Biochemist: The target is the ribosomal processing cysteine protease Prp from Oscillospiraceae: MICADFFRNEHDRLVGFRITGHAGYADYGEDVCCASVSSAVMLTANTVTEAFKIKADVAVEENEIILRLENDSSEEGDKLILGLLTHLYFLAEEFSGRIKVTVRDN

The starting nanobody, numbered sequentially along its chain, is: EVQLQESGGGLVQAGGSLRLSCAASGSIRVIISRGWYRQAPGKQREVVAVIKYFRPPEYVDSVKGRFTISRDNAKNTVYLQMNSLKPEDTAVYYCNVFSPFLPDNDEWGKGTLVTVSS

Structure prediction before any mutation:
Amino acid sequence: MICADFFRNEHDRLVGFRITGHAGYADYGEDVCCASVSSAVMLTANTVTEAFKIKADVAVEENEIILRLENDSSEEGDKLILGLLTHLYFLAEEFSGRIKVTVRDN
Amino acid sequence: EVQLQESGGGLVQAGGSLRLSCAASGSIRVIISRGWYRQAPGKQREVVAVIKYFRPPEYVDSVKGRFTISRDNAKNTVYLQMNSLKPEDTAVYYCNVFSPFLPDNDEWGKGTLVTVSS
């Protein structure tokens, strides 16, 4: 199961995310789900850091991807992360029971 | 916080039409889906129609072909066009929005009564 945690600050702005879950050799259905999530996360991270030049800490491990904005007040960073949150909600409906999206306080 | 206001309910003869509106006010980061639900006397609340981003609208079988859900994003409003009304459609109709930013993930309107006389 993929867990997508989105972190908000005291002003209700999104400041980062942590995506955890298997990137292993699951059956075909799980592979498509993992690929869909990974593609959306990579698009978002690249857009934040390379297209918008927003400073962020990005850590990538086999089963975990973390992005944290350096500036908690970045309006553009907040909206880009909100776009990922929304997209993963719709993917969770497509892959019922495979993705859990949660908004957490930082 | 978001507040939902329904309007358009009333008394109508069987075979008639009504259009319900639900205007959302207040601040919310994102709305994942919007829907109409109804509750008839002595029955549980049931889904009538739901609209989601990038998905065709979904309807309960008993209203397919008669009811149409639509939205106006500029006015932050969702509509339910109800045609060919039947006495069985008599209920309080509720607007609902779903978002991970809301307590319990959704918010409800106060409801609007629709009465269909035979």
């Amino acid at each position: 199961m993929i867990c997508a945690d989105f972190f908000r600050n005291e002003h209700d702005r999104l400041v980062g995310f942590r995506i955890t879950g298997h990137a292993g050799y699951a059956d075909y259905g799980e592979d498509v789900c993992c690929a869909s999530v990974s593609s959306a996360v990579m698009l978002t991270a690249n857009t934040v850091t390379e297209a918008f030049k927003i400073k962020a800490d990005v850590a990538v491990e086999e089963n975990e991807i973390i992005l944290r904005l350096e500036n908690d007040s970045s309006e553009e960073g907040d909206k880009l992360i909100l776009g990922l949150l929304t997209h993963l909600y719709f993917l969770a409906e497509e892959f019922s029971g495979r993705i859990k999206v949660t908004v957490r306080d930082n | 916080e978001v507040q939902l206001q329904e309007s358009g309910g009333g008394l109508v003869q069987a075979g008639g039409s009504l259009r319900l509106s639900c205007a959302a006010s207040g601040s919310i980061r994102v709305i994942i889906s919007r829907g109409w639900y109804r509750q008839a006397p002595g029955k549980q609340r049931e889904v009538v129609a739901v609209i989601k981003y990038f998905r065709p609208p979904e309807y309960v079988d008993s209203v397919k072909g008669r009811f149409t859900i639509s939205r106006d994003n500029a006015k932050n409003t969702v509509y339910l066009q109800m045609n060919s009304l039947k006495p069985e459609d008599t209920a309080v109709y509720y607007c609902n929005v779903f978002s991970p930013f809301l307590p319990d993930n959704d918010e409800w309107g106060k409801g609007t009564l629709v009465t269909v006389s035979s």

Structural biologist: All the structures and effects on binding discussed here are computed predictions, with no laboratory measurement behind them.

Biochemist: What do R29G and I32L do together in the nanobody's CDR1?

Structural biologist: They are predicted to be damaging. Neither this mutant nor the starting design can be placed reliably on the target, so there are no contacts to explain why. The starting design stays.

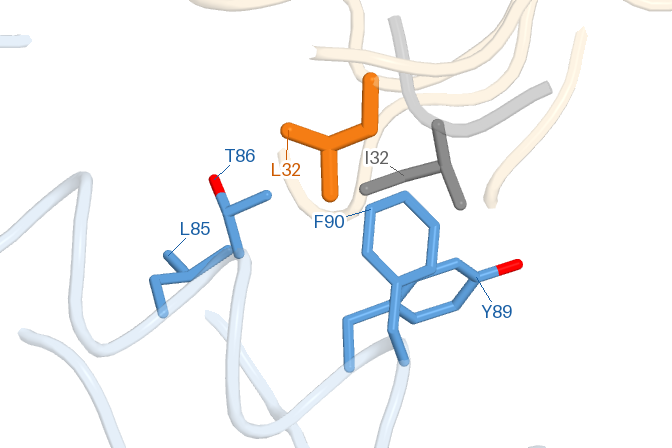
Nanobody mutation I32L near target L85, T86, Y89 and F90, with the old side chain gray, the new one orange and the target's residues blue. Each close-up shows one of several predicted models, with close polar atoms joined by dashes; some don't hold up in repeat predictions, and the text doesn't count them.

Biochemist: What about R29Y with F101L in CDR3?

Structural biologist: That pair is expected to reduce affinity. It removes a positive charge from one loop and an aromatic ring from another, but the binding position remains uncertain and I can't blame either. Neither is kept.

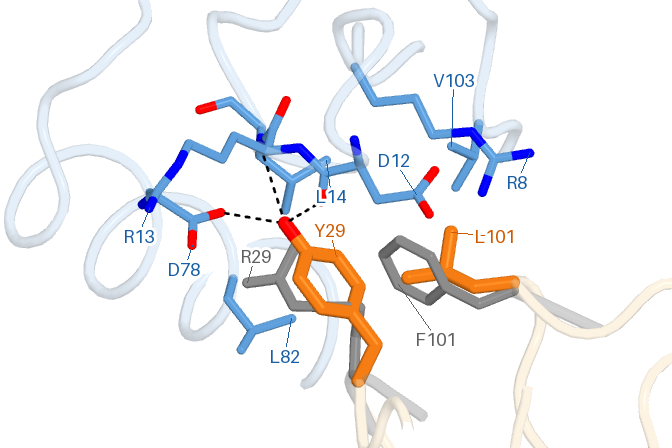
R29Y and F101L, with target R8, D12, L14, D78, L82 and V103.

Biochemist: And I32Q, F98W and F101Y?

Structural biologist: This mutant is also predicted to be damaging. It adds polar groups at all three positions and bulk in CDR3, again without a trustworthy placement to interpret. The starting design is still the best design so far.

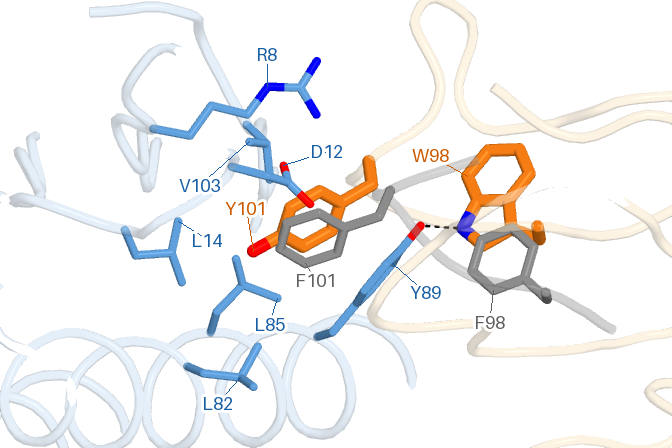
F101Y and F98W, with target L14, L82, L85, Y89 and V103.

Biochemist: Suppose I32L is paired with K52R in CDR2.

Structural biologist: The combination is expected to enhance affinity, and both mutations carry forward. A well-defined complex now emerges, with the nanobody's L32 against target Y89 and its R52 resting on target E93 and forming a salt bridge with it. Leucine suits an aromatic surface and arginine complements a carboxylate, though their contributions can't be separated.

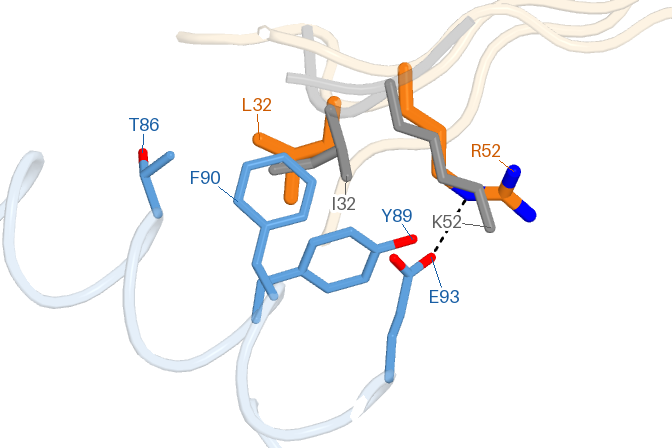
I32L and K52R, with target T86, Y89, F90 and E93.

Biochemist: From that design, what happens with Y53W in CDR2 and P100W in CDR3?

Structural biologist: They are predicted to be severely damaging and are dropped. Beforehand, the nanobody's Y53 lies against target F90, while its P100 grazes target L85 and V103. With two tryptophans, the complex becomes uncertain. Their bulk may be hard to accommodate, but either could be responsible.

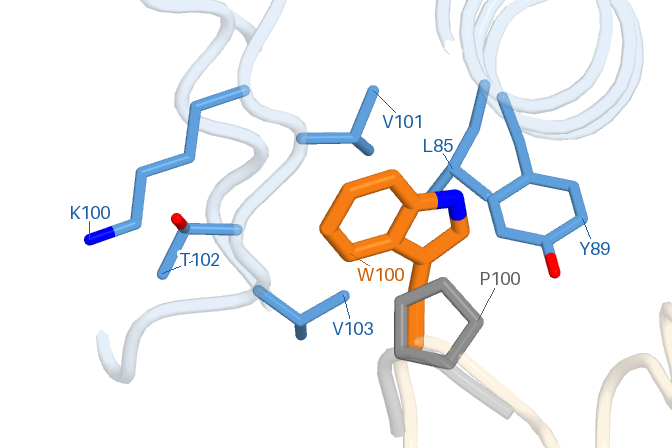
P100W laid onto the earlier design's pose, with target L85, Y89, V101 and V103.

Biochemist: How does the mutant with L32Q, Y53L and F101G fare?

Structural biologist: It is expected to reduce affinity sharply, so the best design so far stands. The nanobody's F101 had nestled among target L14, L82, L85 and V103, and glycine offers that hydrophobic cluster no side chain. The residues touching target Y89 and F90 change too, and the nanobody loses its defined position. Lost nonpolar contact is a plausible cause.

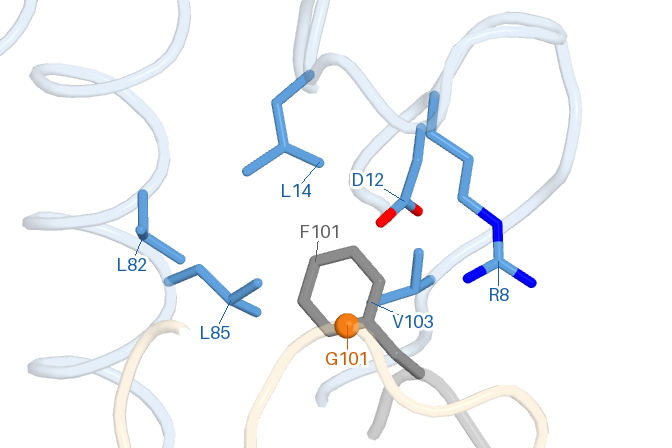
F101G, with target L14, L82, L85 and V103.

Biochemist: And F101I by itself?

Structural biologist: It is predicted to be damaging, and F101 stays. Isoleucine is hydrophobic too, yet the contacts with target L14, L82, L85 and V103 give way to an uncertain placement. I infer that shape matters here, since a shorter, branched side chain probably can't fill the space occupied by a flat ring.

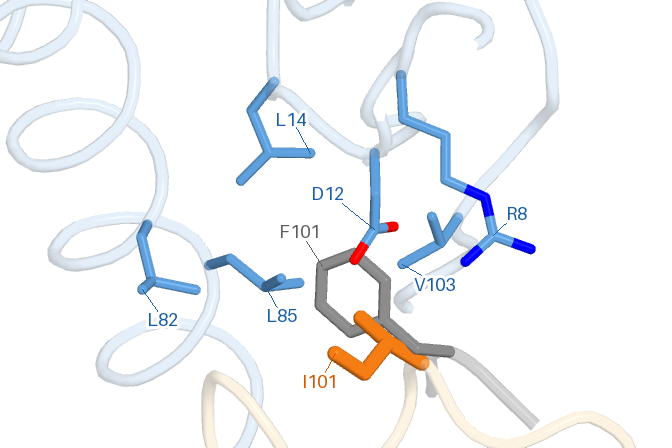
F101I, with target L14, L82, L85 and V103.

Biochemist: What do Y53P, F54L and P100L do?

Structural biologist: Together they are predicted to be advantageous, giving a new best design so far. The nanobody's L100 sits against V101 and V103 in a target strand, where proline only brushed L85 and V103. Its P53 keeps the contact with target F90, which L32 now also reaches, and position 54 has no consistent contact before or after. Fuller hydrophobic packing may explain the gain, but no single mutation can claim it.

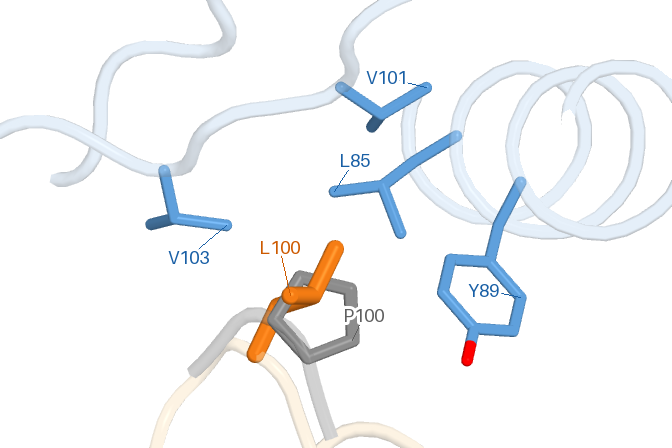
P100L, with target L85, Y89, V101 and V103.

Biochemist: What about V30G in CDR1?

Structural biologist: It is expected to enhance affinity and is kept. Valine had leaned on target L82, which glycine hardly reaches, but the nanobody's L32 gains a contact with target T86. Perhaps the smaller, more flexible residue lets the loop settle better against the helix.

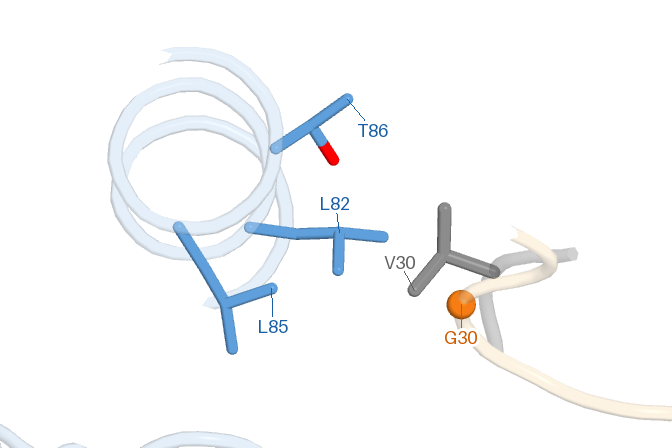
V30G, with target L82, L85 and T86.

Biochemist: And next door, R29F?

Structural biologist: That is predicted to be highly damaging, so R29 stays. The arginine lies against target D12, hydrogen bonds to its backbone and forms a salt bridge with target D78. Phenylalanine can supply neither polar interaction, and the mutant has no dependable placement. This acidic spot appears to need a positively charged hydrogen bond donor.

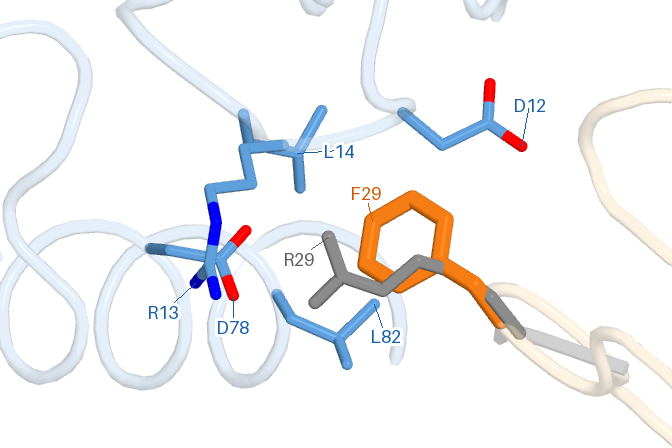
R29F laid onto the earlier design's pose, with target D12, R13, L14, D78 and L82.

Biochemist: What comes of F98L and D106E in CDR3?

Structural biologist: They are predicted to be tolerated, with no clear gain, and aren't adopted here. Leucine at nanobody position 98 contacts target Y89 just as phenylalanine does, suggesting that a ring is unnecessary. Neither acidic residue at 106 engages the target consistently.

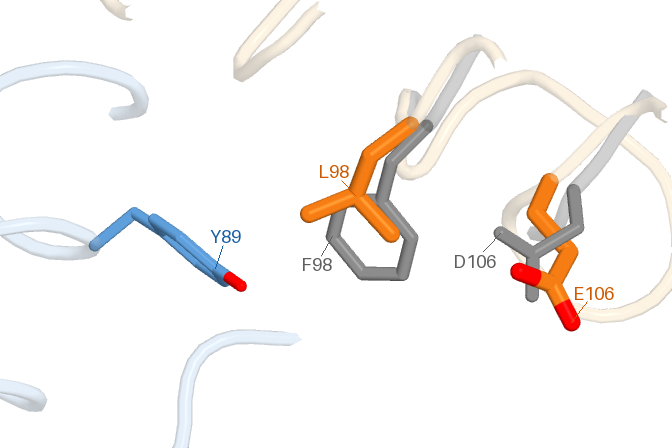
F98L and D106E, with target Y89.

Biochemist: How about R52Y with F98M?

Structural biologist: A large reduction in affinity is expected, and both are discarded. The nanobody's R52 had lain against target F90 while pairing with E93, and its F98 had touched target Y89. The mutant can't be positioned with confidence. Tyrosine can't form that salt bridge, a plausible cause, although the methionine may contribute.

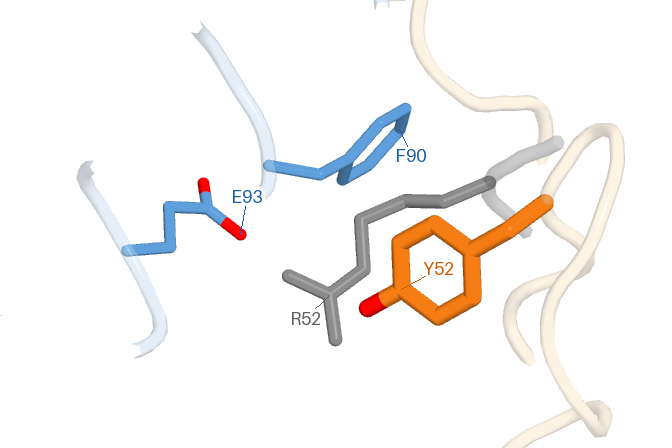
R52Y, with target F90 and E93.

Biochemist: And R52K with L100P?

Structural biologist: These two reversions are predicted to be damaging, leaving the best design so far unchanged. Lysine preserves both the contact with target F90 and the salt bridge to E93. Proline, however, gives up leucine's packing on target V101 and V103 for a light touch on L85 and V103. That makes L100P the likelier cause, though this mutant doesn't isolate it.

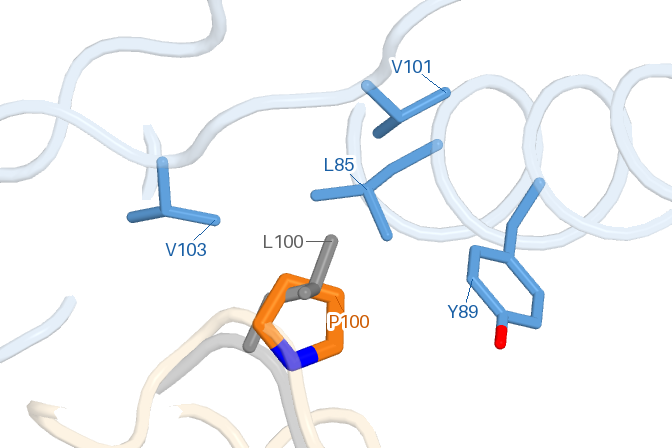
L100P, with target L85, Y89, V101 and V103.

Biochemist: What do S33V and R34M do in CDR1?

Structural biologist: They are expected to enhance affinity, and both carry forward. Neither position makes lasting contact with the target before or after, so the contacts don't explain it. An effect on the loop's own conformation is possible, but only a guess.

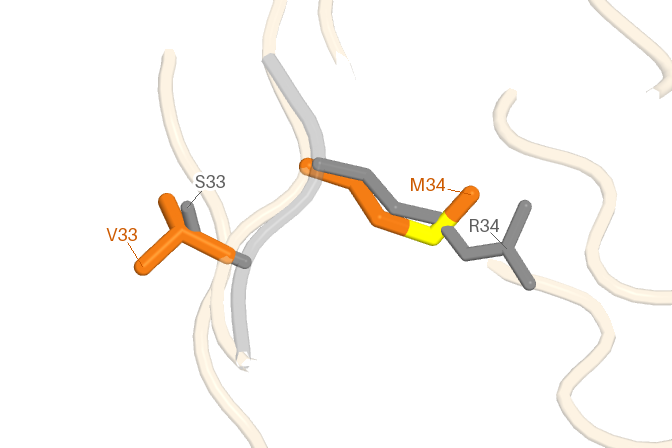
S33V and R34M, with no target residue close enough to be drawn.

Biochemist: On that background, what about I28T in CDR1 together with F98L and D106E?

Structural biologist: The trio is predicted to be advantageous and becomes the best design so far. The nanobody's L98 maintains the contact with target Y89, while positions 28 and 106 still have no regular partner, so the contacts reveal no reason. The CDR3 pair was neutral earlier, which points toward I28T, but the background has also changed since then.

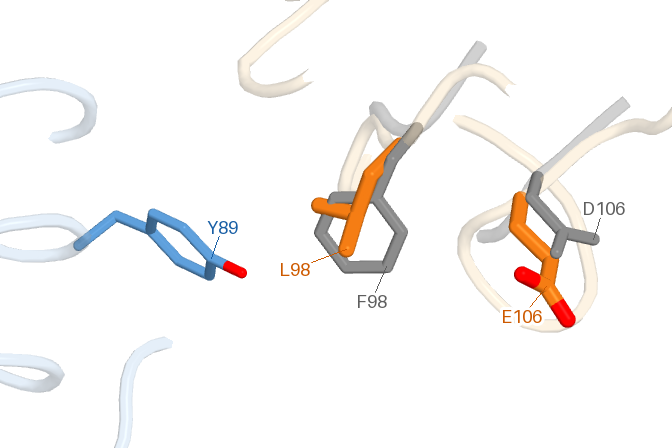
F98L and D106E, with target Y89.

Biochemist: What is the effect of F101N?

Structural biologist: It is expected to reduce affinity greatly and is rejected. At this stage the nanobody's F101 makes a backbone hydrogen bond with target R8 as well as packing among L14, L82, L85 and V103. With asparagine, no convincing complex remains. A small polar amide seems a poor match for a cluster where even isoleucine falls short.

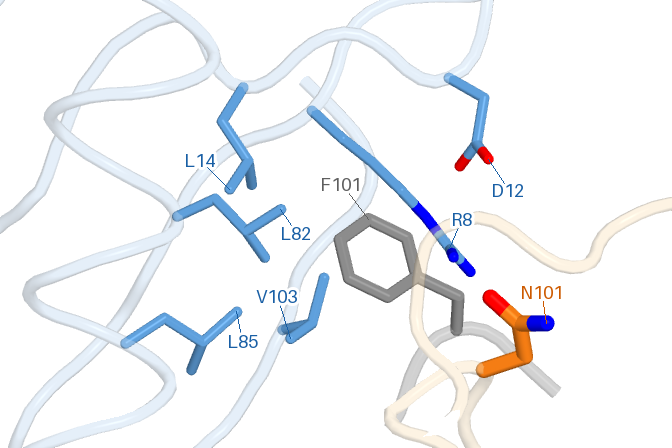
F101N, with target R8, L14, L82, L85 and V103.

Biochemist: And L98Y with L100G?

Structural biologist: That mutant is predicted to be very damaging, so both leucines stay. Each touches target Y89, and L100 also covers target V101 and V103. After the mutations, the placement is unreliable. Glycine strips away that nonpolar cover and may loosen the loop, while tyrosine adds bulk and a hydroxyl, so either could contribute.

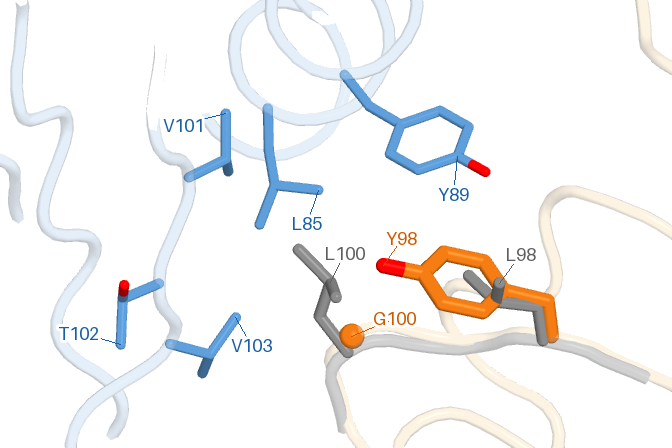
L100G and L98Y, with target L85, Y89, V101 and V103.

Biochemist: What does R52K do alone?

Structural biologist: It is predicted to be tolerated, without improving on arginine, which stays. Lysine packs less against target E93 but retains the salt bridge and the contact with F90. A long, positively charged side chain seems to be what counts, which also supports L100P as the cause of the earlier loss.

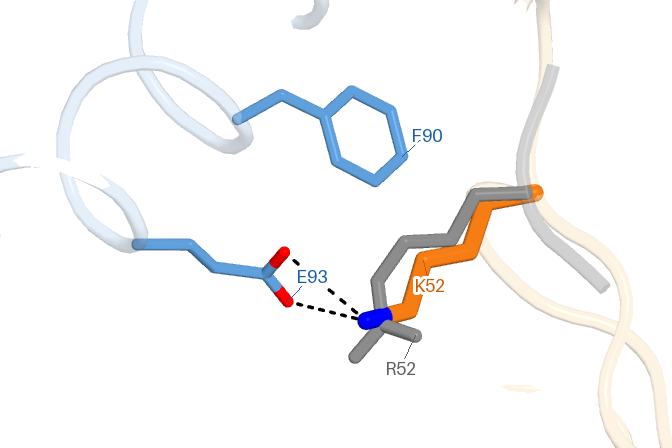
R52K, with target F90 and E93.

Biochemist: Which design comes out best overall?

Structural biologist: The one carrying I28T, V30G, I32L, S33V, R34M, K52R, Y53P, F54L, F98L, P100L and D106E. It is predicted to bind far better than the start, with a confidently modelled interface. Its sequence is: EVQLQESGGGLVQAGGSLRLSCAASGSTRGILVMGWYRQAPGKQREVVAVIRPLRPPEYVDSVKGRFTISRDNAKNTVYLQMNSLKPEDTAVYYCNVLSLFLPDNEEWGKGTLVTVSS

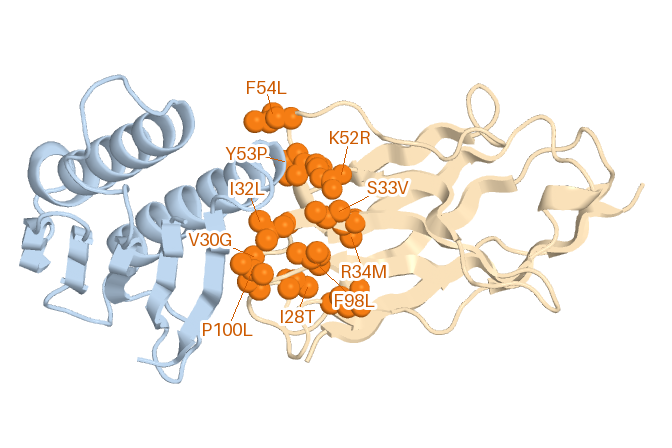
The whole final complex, with the target pale blue, the nanobody pale orange and the side chains that differ from the start shown as orange spheres.

Biochemist: So what does this target want from a binder?

Structural biologist: The predictions favor a hydrophobic core with positive charges around it. Phenylalanine at nanobody position 101 fits among target L14, L82, L85 and V103, with a backbone hydrogen bond to R8. Leucine at 100 covers target Y89, V101 and V103. Along the target's helix, the nanobody's L32 meets T86, Y89 and F90, its P53 meets F90, and leucine or phenylalanine at 98 meets Y89.

For the charges, they favor arginine at nanobody position 29 for target D12 and D78, and arginine or lysine at 52 for target E93. The nanobody's R55 also pairs with target E94, although no mutant tests it. At nanobody position 30, glycine is preferred to valine.

They argue against replacing the nanobody's F101 with a smaller or polar residue, or trading its R29 for an aromatic one. Tyrosine at 52 and proline, glycine or tryptophan at 100 also look best avoided, though that evidence comes from mutants with more than one change.